# A two-helix minibinder against an archaeal DUF3194 protein

A tyrosine projected from a long helix in the middle of the binding site on this archaeal DUF3194 domain-containing protein, flanked by leucines and isoleucines. The starting design, a 64-residue minibinder, laid its two helices along that surface and reached a neighboring strand.

Target sequence: MADEGKVQKILIRAVIEIAGFPKEHIEATMKKLMENIKENFNLDKYDIFEANQIDKVWSTFSEVEIYFDGVDKVIGFCIDYLPSSVEILEPKNVNIENFKFADVINDLIGKLHQYETVIRSLRASNIRMKKKIEDEGKTGETETQDDTSESD

Starting binder: SEEQKQAVLRRMARILRELREVQGDSRELIAVLGENGGEARRNLFIATRLYKNTEVWYQLVAAQ

Folding the sequences together gives this model.
């Protein structure tokens, strides 16, 4: 049975990062993101950090504090907005109705499937680069037989 | 249910481990390729972002 007395106010501190180029686009995107969060959530306060450049990519962070009406909403936010960190500031313990938890789990399963697909792609990309490096070391010059049925 | 929760937590733990492996491989590639390692740097960036997101989801689900 649903636990109807447990729609808690939950205060979350989250860090959201975005990256891309150019700097002005990233800064505008973060501001628009904060406006979106303000419109759709009970945003208590936020800070936007100045964009930094790392290896030709600009990134910025924001810290937000948001009140949610239940942990299901918190997890939904984390699925949709992809914060890089989250901290539950209040309360120390949270409860969720079983049917809401099942809905959250189903949404998360979809995201995890997407992540697994991305992981396979990243692994394949790294494997291709490793093979290219190995092939350059083994067959950079055309020796006698450069096709050795790939014992490795 | 508790079974679903544990299944999801195990799936996330596996994803975290796989992302660590991708991160390690990408860092090795960056070290070897130097300035030619742009793709490896992108792979590291993506893997690190996915790791952080999954870690957040893991913590939230585990707290339930």
């Amino acid at each position: 049975m649903a636990d109807e007395g447990k729609v808690q106010k939950i205060l979350i501190r989250a860090v959201i990062e975005i990256a891309g180029f150019p700097k002005e686009h990233i800064e505008a995107t973060m501001k628009k993101l904060m406006e979106n969060i303000k419109e759709n959530f009970n945003l208590d306060k936020y800070d936007i950090f100045e964009a930094n450049q790392i290896d030709k990519v600009w990134s910025t962070f924001s810290e937000v504090e948001i009140y949610f009406d239940g942990v299901d909403k918190v997890i939904g936010f984390c699925i949709d907005y992809l914060p890089s960190s989250v901290e539950i500031l209040e309360p120390k313990n949270v409860n969720i109705e079983n049917f809401k938890f099942a809905d959250v789990i189903n949404d998360l399963i979809g995201k995890l499937h997407q992540y697994e697909t991305v992981i396979r792609s990243l692994r394949a990309s790294n494997i291709r680069m490793k093979k290219k490096i190995e092939d350059e070391g083994k067959t950079g010059e055309t020796e006698t037989q450069d096709d050795t049925s790939e014992s490795d | 249910s508790e079974e679903q929760k544990q299944a999801v937590l195990r799936r996330m733990a596996r994803i975290l481990r796989e992302l660590r492996e991708v991160q390690g491989d990408s860092r090795e590639l960056i070290a070897v390729l130097g300035e030619n390692g742009g793709e490896a740097r992108r792979n590291l960036f993506i893997a690190t972002r996915l790791y952080k997101n999954t870690e957040v989801w893991y913590q939230l689900v585990a707290a339930q």

All structures and binding effects here were computed, not measured, and the predictions may be mistaken. Each variant was built on the current lead and compared with it. Edits always refer to the binder.

## Near the binder's termini

S1R was favored by the calculation. Serine had made no lasting contact, whereas arginine lay against target F101 and hydrogen-bonded to target N98 and the I96 backbone. Its length and polar tip probably let it bridge an aromatic surface and nearby acceptors. This variant became the current lead.

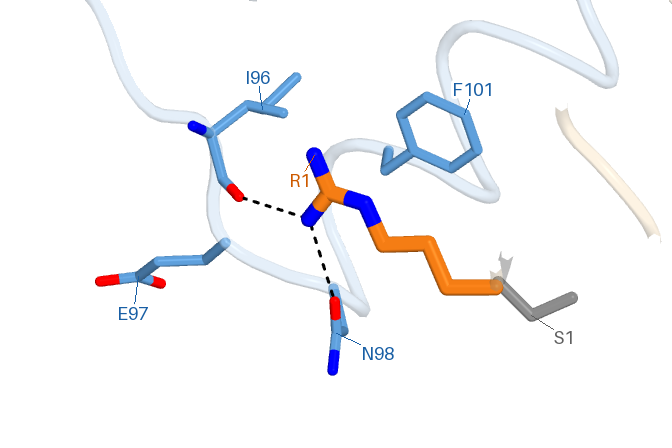
S1R beside target I96, N98 and F101, with the old side chain gray, the new one orange and target residues blue. Throughout, dashed lines are the polar contacts of just the one model drawn; the text goes by what most predictions agree on, which may be fewer bonds.

N53V+L60I was predicted to destabilize the complex. Binder N53 had packed against target L82 and Y115, the central tyrosine, and hydrogen-bonded to the latter. Valine only grazed them. At position 60, isoleucine traded leucine's contacts with target I75, C78 and V86 for I88. Either loss could have mattered, and neither edit was kept.

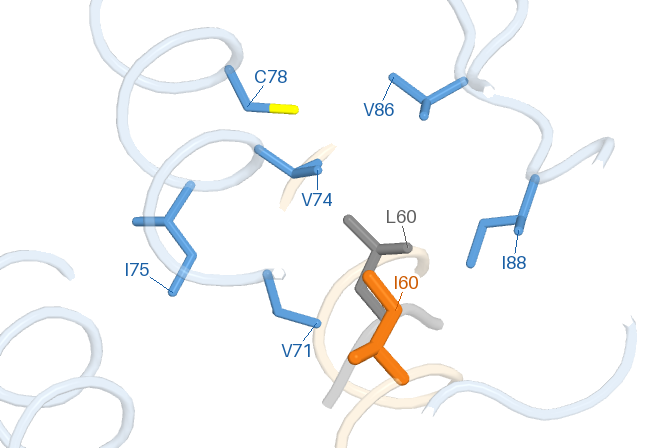
L60I among target I75, C78, V86 and I88.

## The far end of helix 1

The calculation strongly disfavored L29F. Leucine had fitted against target N126, M129 and K130. The variant could not be placed reliably on the target, so the idea that the rigid ring was too bulky remained an inference.

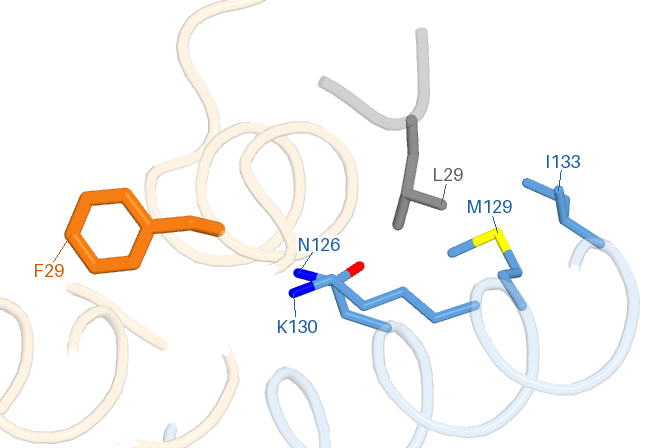
L29F laid onto the earlier design's pose, near target N126, M129 and K130.

S26P was predicted to destabilize the complex greatly. Serine's hydrogen bond to target N126 vanished, and binder D25 and L29 also lost some packing. Proline lacks both a hydroxyl and a backbone NH, so it probably disturbed the helix as well as removing that bond.

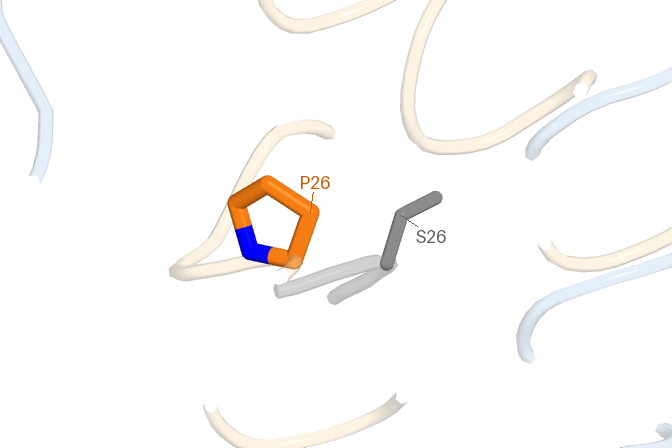
S26P with the old binder laid onto the new pose, where no target residue was near enough to draw.

## The rim and the central pocket

F45Y+Q64N left the predicted stability about the same. Tyrosine only brushed target A19, where phenylalanine had packed. The shorter asparagine kept target V71 but lost glutamine's contacts with I96 and F101, including a backbone hydrogen bond. These peripheral contacts seemed to count for little, and the current lead stayed.

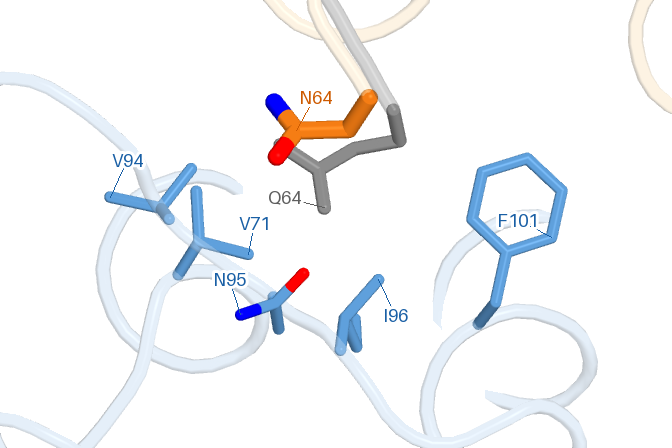
Q64N near target V71, I96 and F101.

The calculation was similarly indifferent to R11L+R14M. Both arginines had formed salt bridges with target E116. Leucine preserved the packing against target L112, while methionine hardly reached E116. Water competes well for exposed charges, which may explain the tolerance. The pair was not retained.

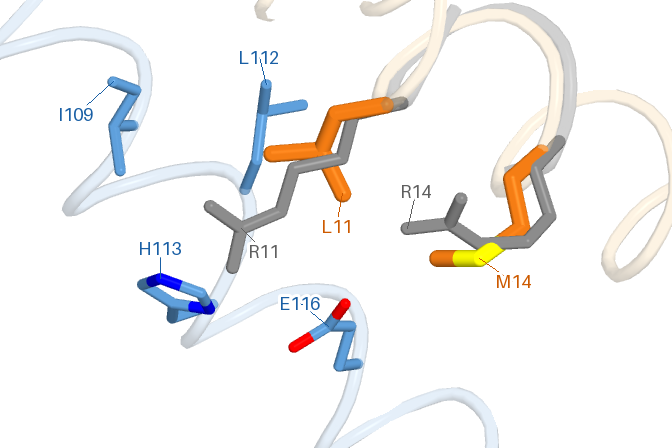
R11L+R14M facing target L112 and E116.

R49M+W57F was predicted to stabilize the complex. Methionine still rested on target E17, without arginine's hydrogen bond to its backbone. Phenylalanine stayed in the pocket of target C78, I79, L108, K111 and Y115, giving up tryptophan's contacts with L82 and L112 and its hydrogen bond to the C78 backbone. The smaller ring may have fitted more easily, but the contacts did not explain the gain or show which edit caused it. Both entered the current lead.

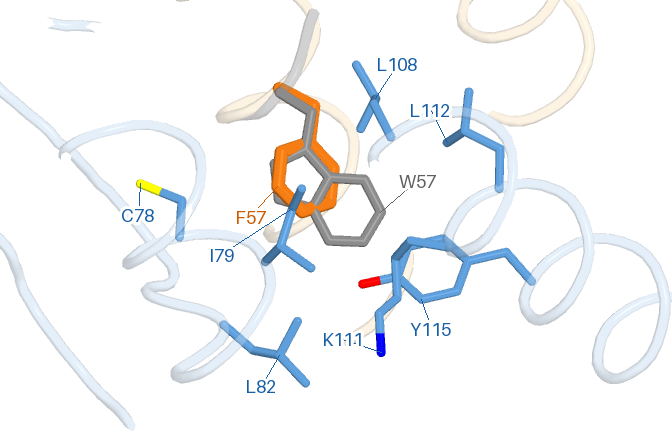
W57F in the pocket lined by target C78, I79, L108, K111 and Y115.

N43I made little difference to the calculation and was left out. Asparagine had packed against target L122 and hydrogen-bonded to S125 and N126. Isoleucine packed against these same residues, so nonpolar contact may have offset the missing bonds.

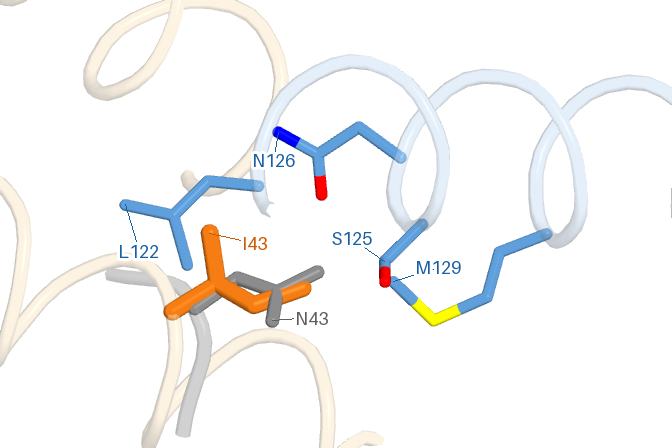
N43I against target L122, S125 and N126.

## Around target L108 and F101

M12A+F45R was roughly neutral for predicted stability. Alanine withdrew from target L108 and scarcely touched L112, both of which methionine had covered, while binder V8 gained contact with target I109. Arginine at 45 left target A19 for target V57. The current lead was unchanged.

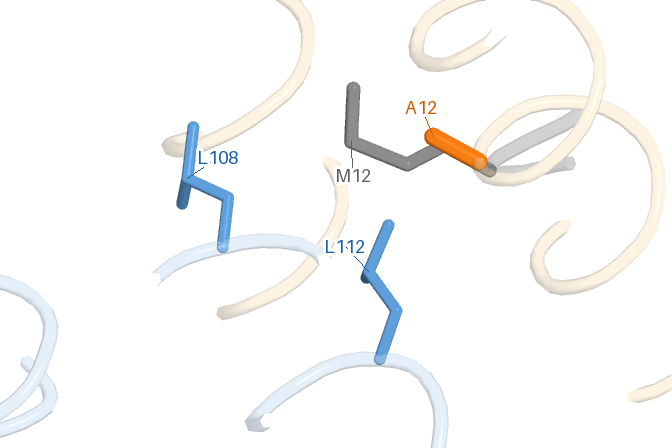
M12A beside target L108 and L112.

The calculation favored M12A+Q64V. Alanine again gave up most of methionine's packing. In the current lead, Q64 had touched target N95 and I96 and hydrogen-bonded to the I96 backbone. Valine instead settled against V71, I96 and F101, a nonpolar cluster that suited its chemistry. Since M12A had brought no gain with F45R, valine was the likelier cause, though it was never tried alone. Both edits were carried forward.

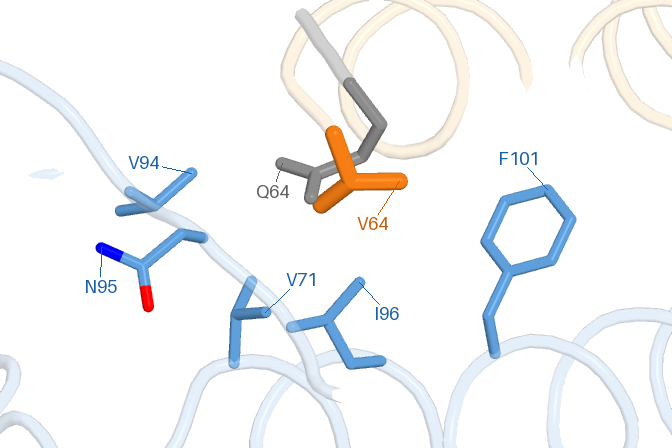
Q64V against target V71, I96 and F101.

## Along helix 2 and the target's strands

S26T+E39F was neither favored nor disfavored, and was not kept. Threonine's hydroxyl maintained the hydrogen bond to target N126 that proline had lost. Phenylalanine, like glutamate, lay on target M129 but could not hydrogen-bond to S125, suggesting that this bond was dispensable.

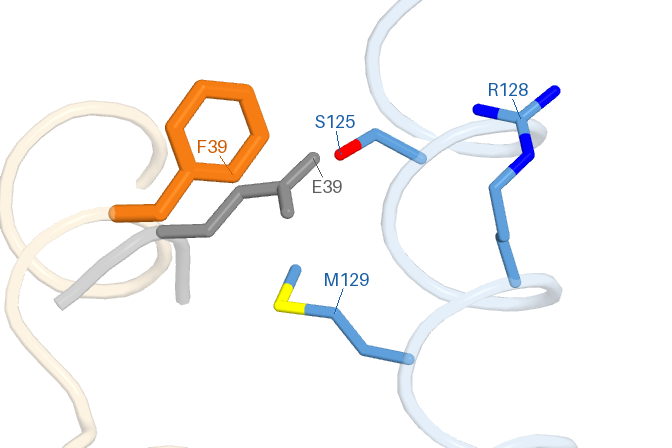
E39F near target S125 and M129.

R11N+V56A was heavily disfavored by the calculation. Asparagine still touched target L112 but lost the salt bridge to E116, a loss tolerated earlier with leucine. Valine had packed against target C78, S85 and V86, whereas alanine reached only S85. Binder Q59 also lost its hydrogen bond to the target V86 backbone, so helix 2 may have loosened from the strand.

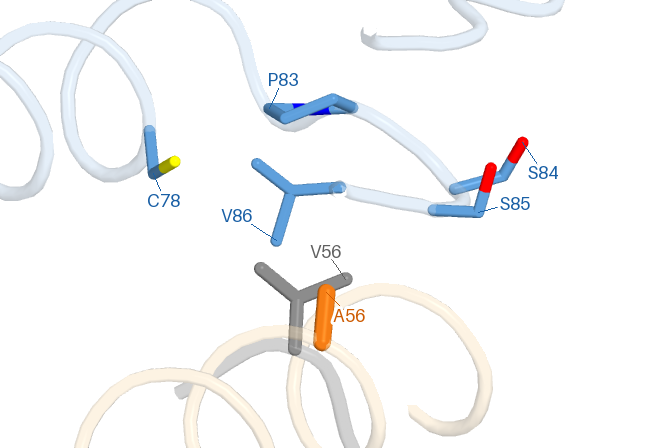
V56A beside target C78, S85 and V86.

A large destabilization was predicted for L33P+L50E. Binder L33 had packed against target I133, and L50 against target Y115 and V118. No dependable bound structure emerged. A proline in helix 1 or a charge on a nonpolar patch could each have been responsible.

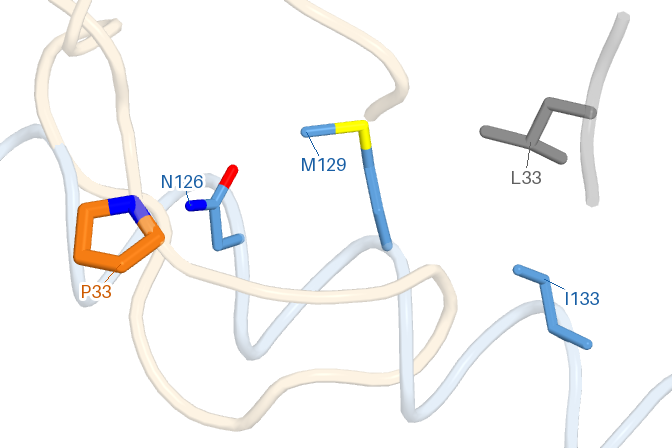
L33P laid onto the earlier design's pose, near target M129 and I133.

F45M+V56A was disfavored by the calculation. Methionine kept phenylalanine's contact with target A19, but alanine again lost target C78 and V86, and the Q59 hydrogen bond went too. Position 45 had seemed permissive, which pointed to V56A as the cost. The steeper drop with R11N+V56A hinted at a further penalty from asparagine.

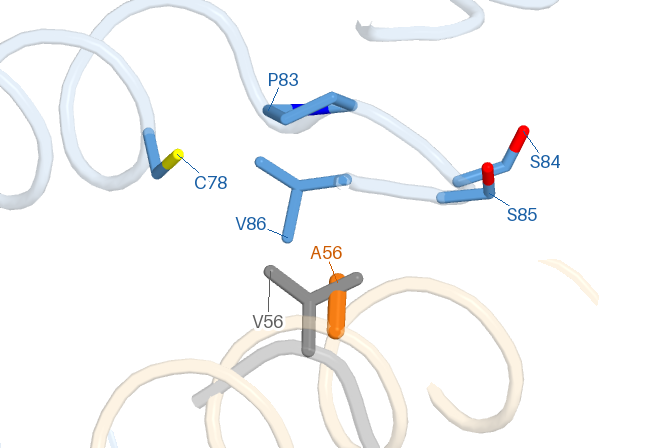
V56A with target C78, S84, S85 and V86.

## The surface around target Y115

L50D+K52F was predicted to destabilize the complex severely. Aspartate still touched target Y115 but lost leucine's contact with V118. Phenylalanine stayed on target S84 without lysine's salt bridge to E17. As with L50E, burying an acid was a plausible cause, although a second edit again clouded the comparison.

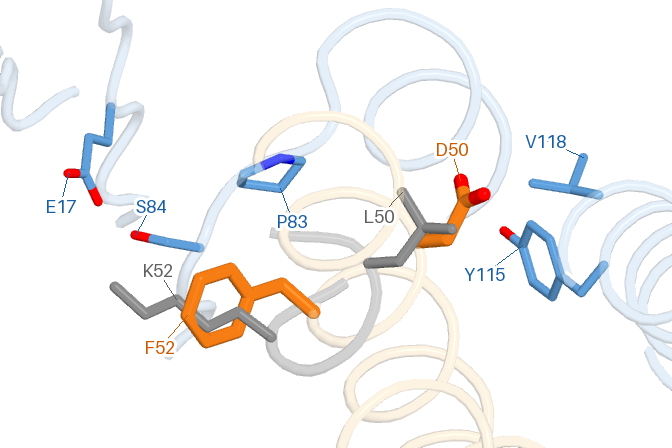
L50D+K52F near target E17, S84, Y115 and V118.

The calculation disfavored V8I+I15Y. Isoleucine at 8 added target L112 to its contacts with I105 and I109. Tyrosine at 15 kept target L112, E116 and I119, reached Y115 and hydrogen-bonded to E116. Meanwhile, binder R11 and R14 lost their salt bridges, and E18 lost its packing on target I119. Those salt bridges had seemed expendable before, so crowding by the larger side chains was perhaps the better explanation.

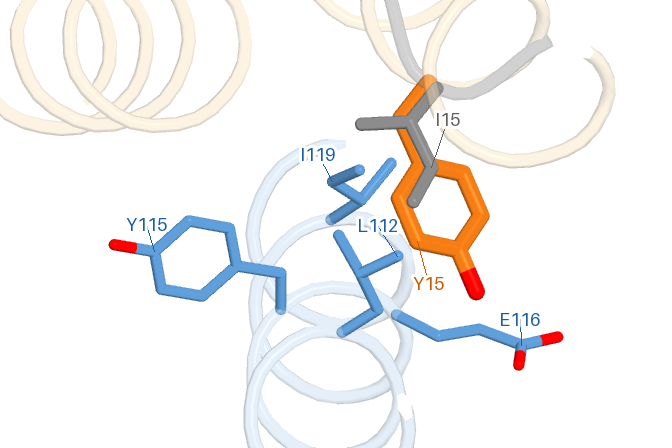
I15Y among target L112, Y115, E116 and I119.

F57T on its own was strongly disfavored by the calculation. Phenylalanine had contacted target C78, I79, L108, K111 and Y115, while threonine reached only L108. Binder Q59 lost its hydrogen bond to the strand as well. The small, polar side chain probably left the pocket largely empty.

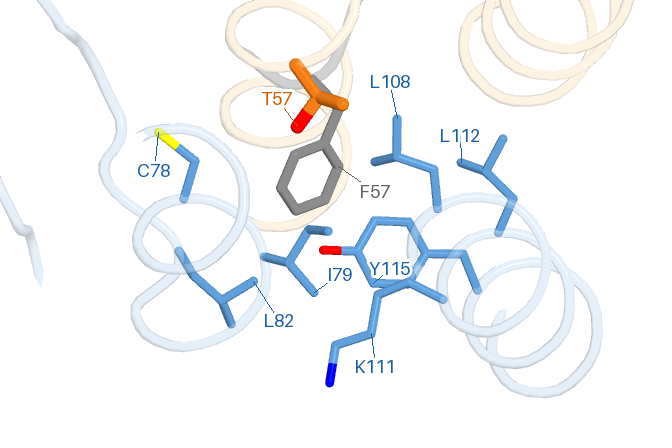
F57T in the pocket formed by target C78, I79, L108, K111 and Y115.

## What the target wanted from a binder

The best design carried S1R+M12A+R49M+W57F+Q64V. The calculation strongly favored it over the start and modelled its interface with confidence.

Final binder: REEQKQAVLRRAARILRELREVQGDSRELIAVLGENGGEARRNLFIATMLYKNTEVFYQLVAAV

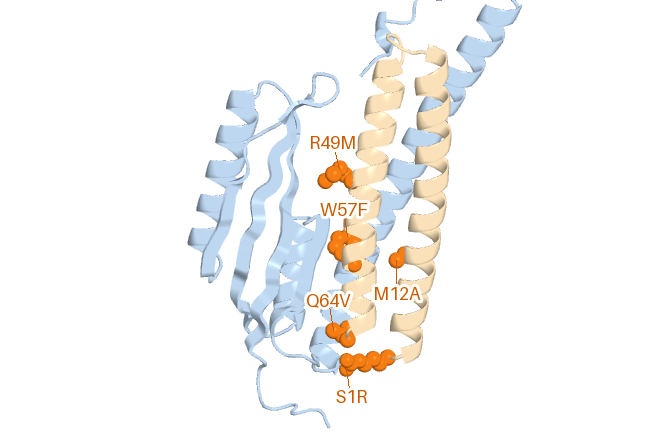
The final complex, with the target pale blue, the binder pale orange and the side chains that differ from the start as orange spheres.

The predictions favored a well-filled nonpolar center. Binder position 57 needed a large hydrophobic side chain beside target C78, L108 and Y115, and phenylalanine served well. Paired edits suggested keeping valine at 56 against the strand, leucine at 50 on target Y115 and V118, and N53 and L60 as they were.

Toward the ends of the site, the predictions favored arginine at binder position 1 and probably valine at 64, both against target F101. At the opposite end they favored leucine at 29 and a small hydroxyl-bearing residue at 26 for target N126. Binder positions 12, 14, 39, 43 and 45 appeared more forgiving.

The changes to avoid, according to these predictions, were prolines in helix 1, acids at 50, small side chains at 56 or 57, and added bulk at 29 or at 8 and 15 together. Fit appeared to matter more than the sheer amount of contact.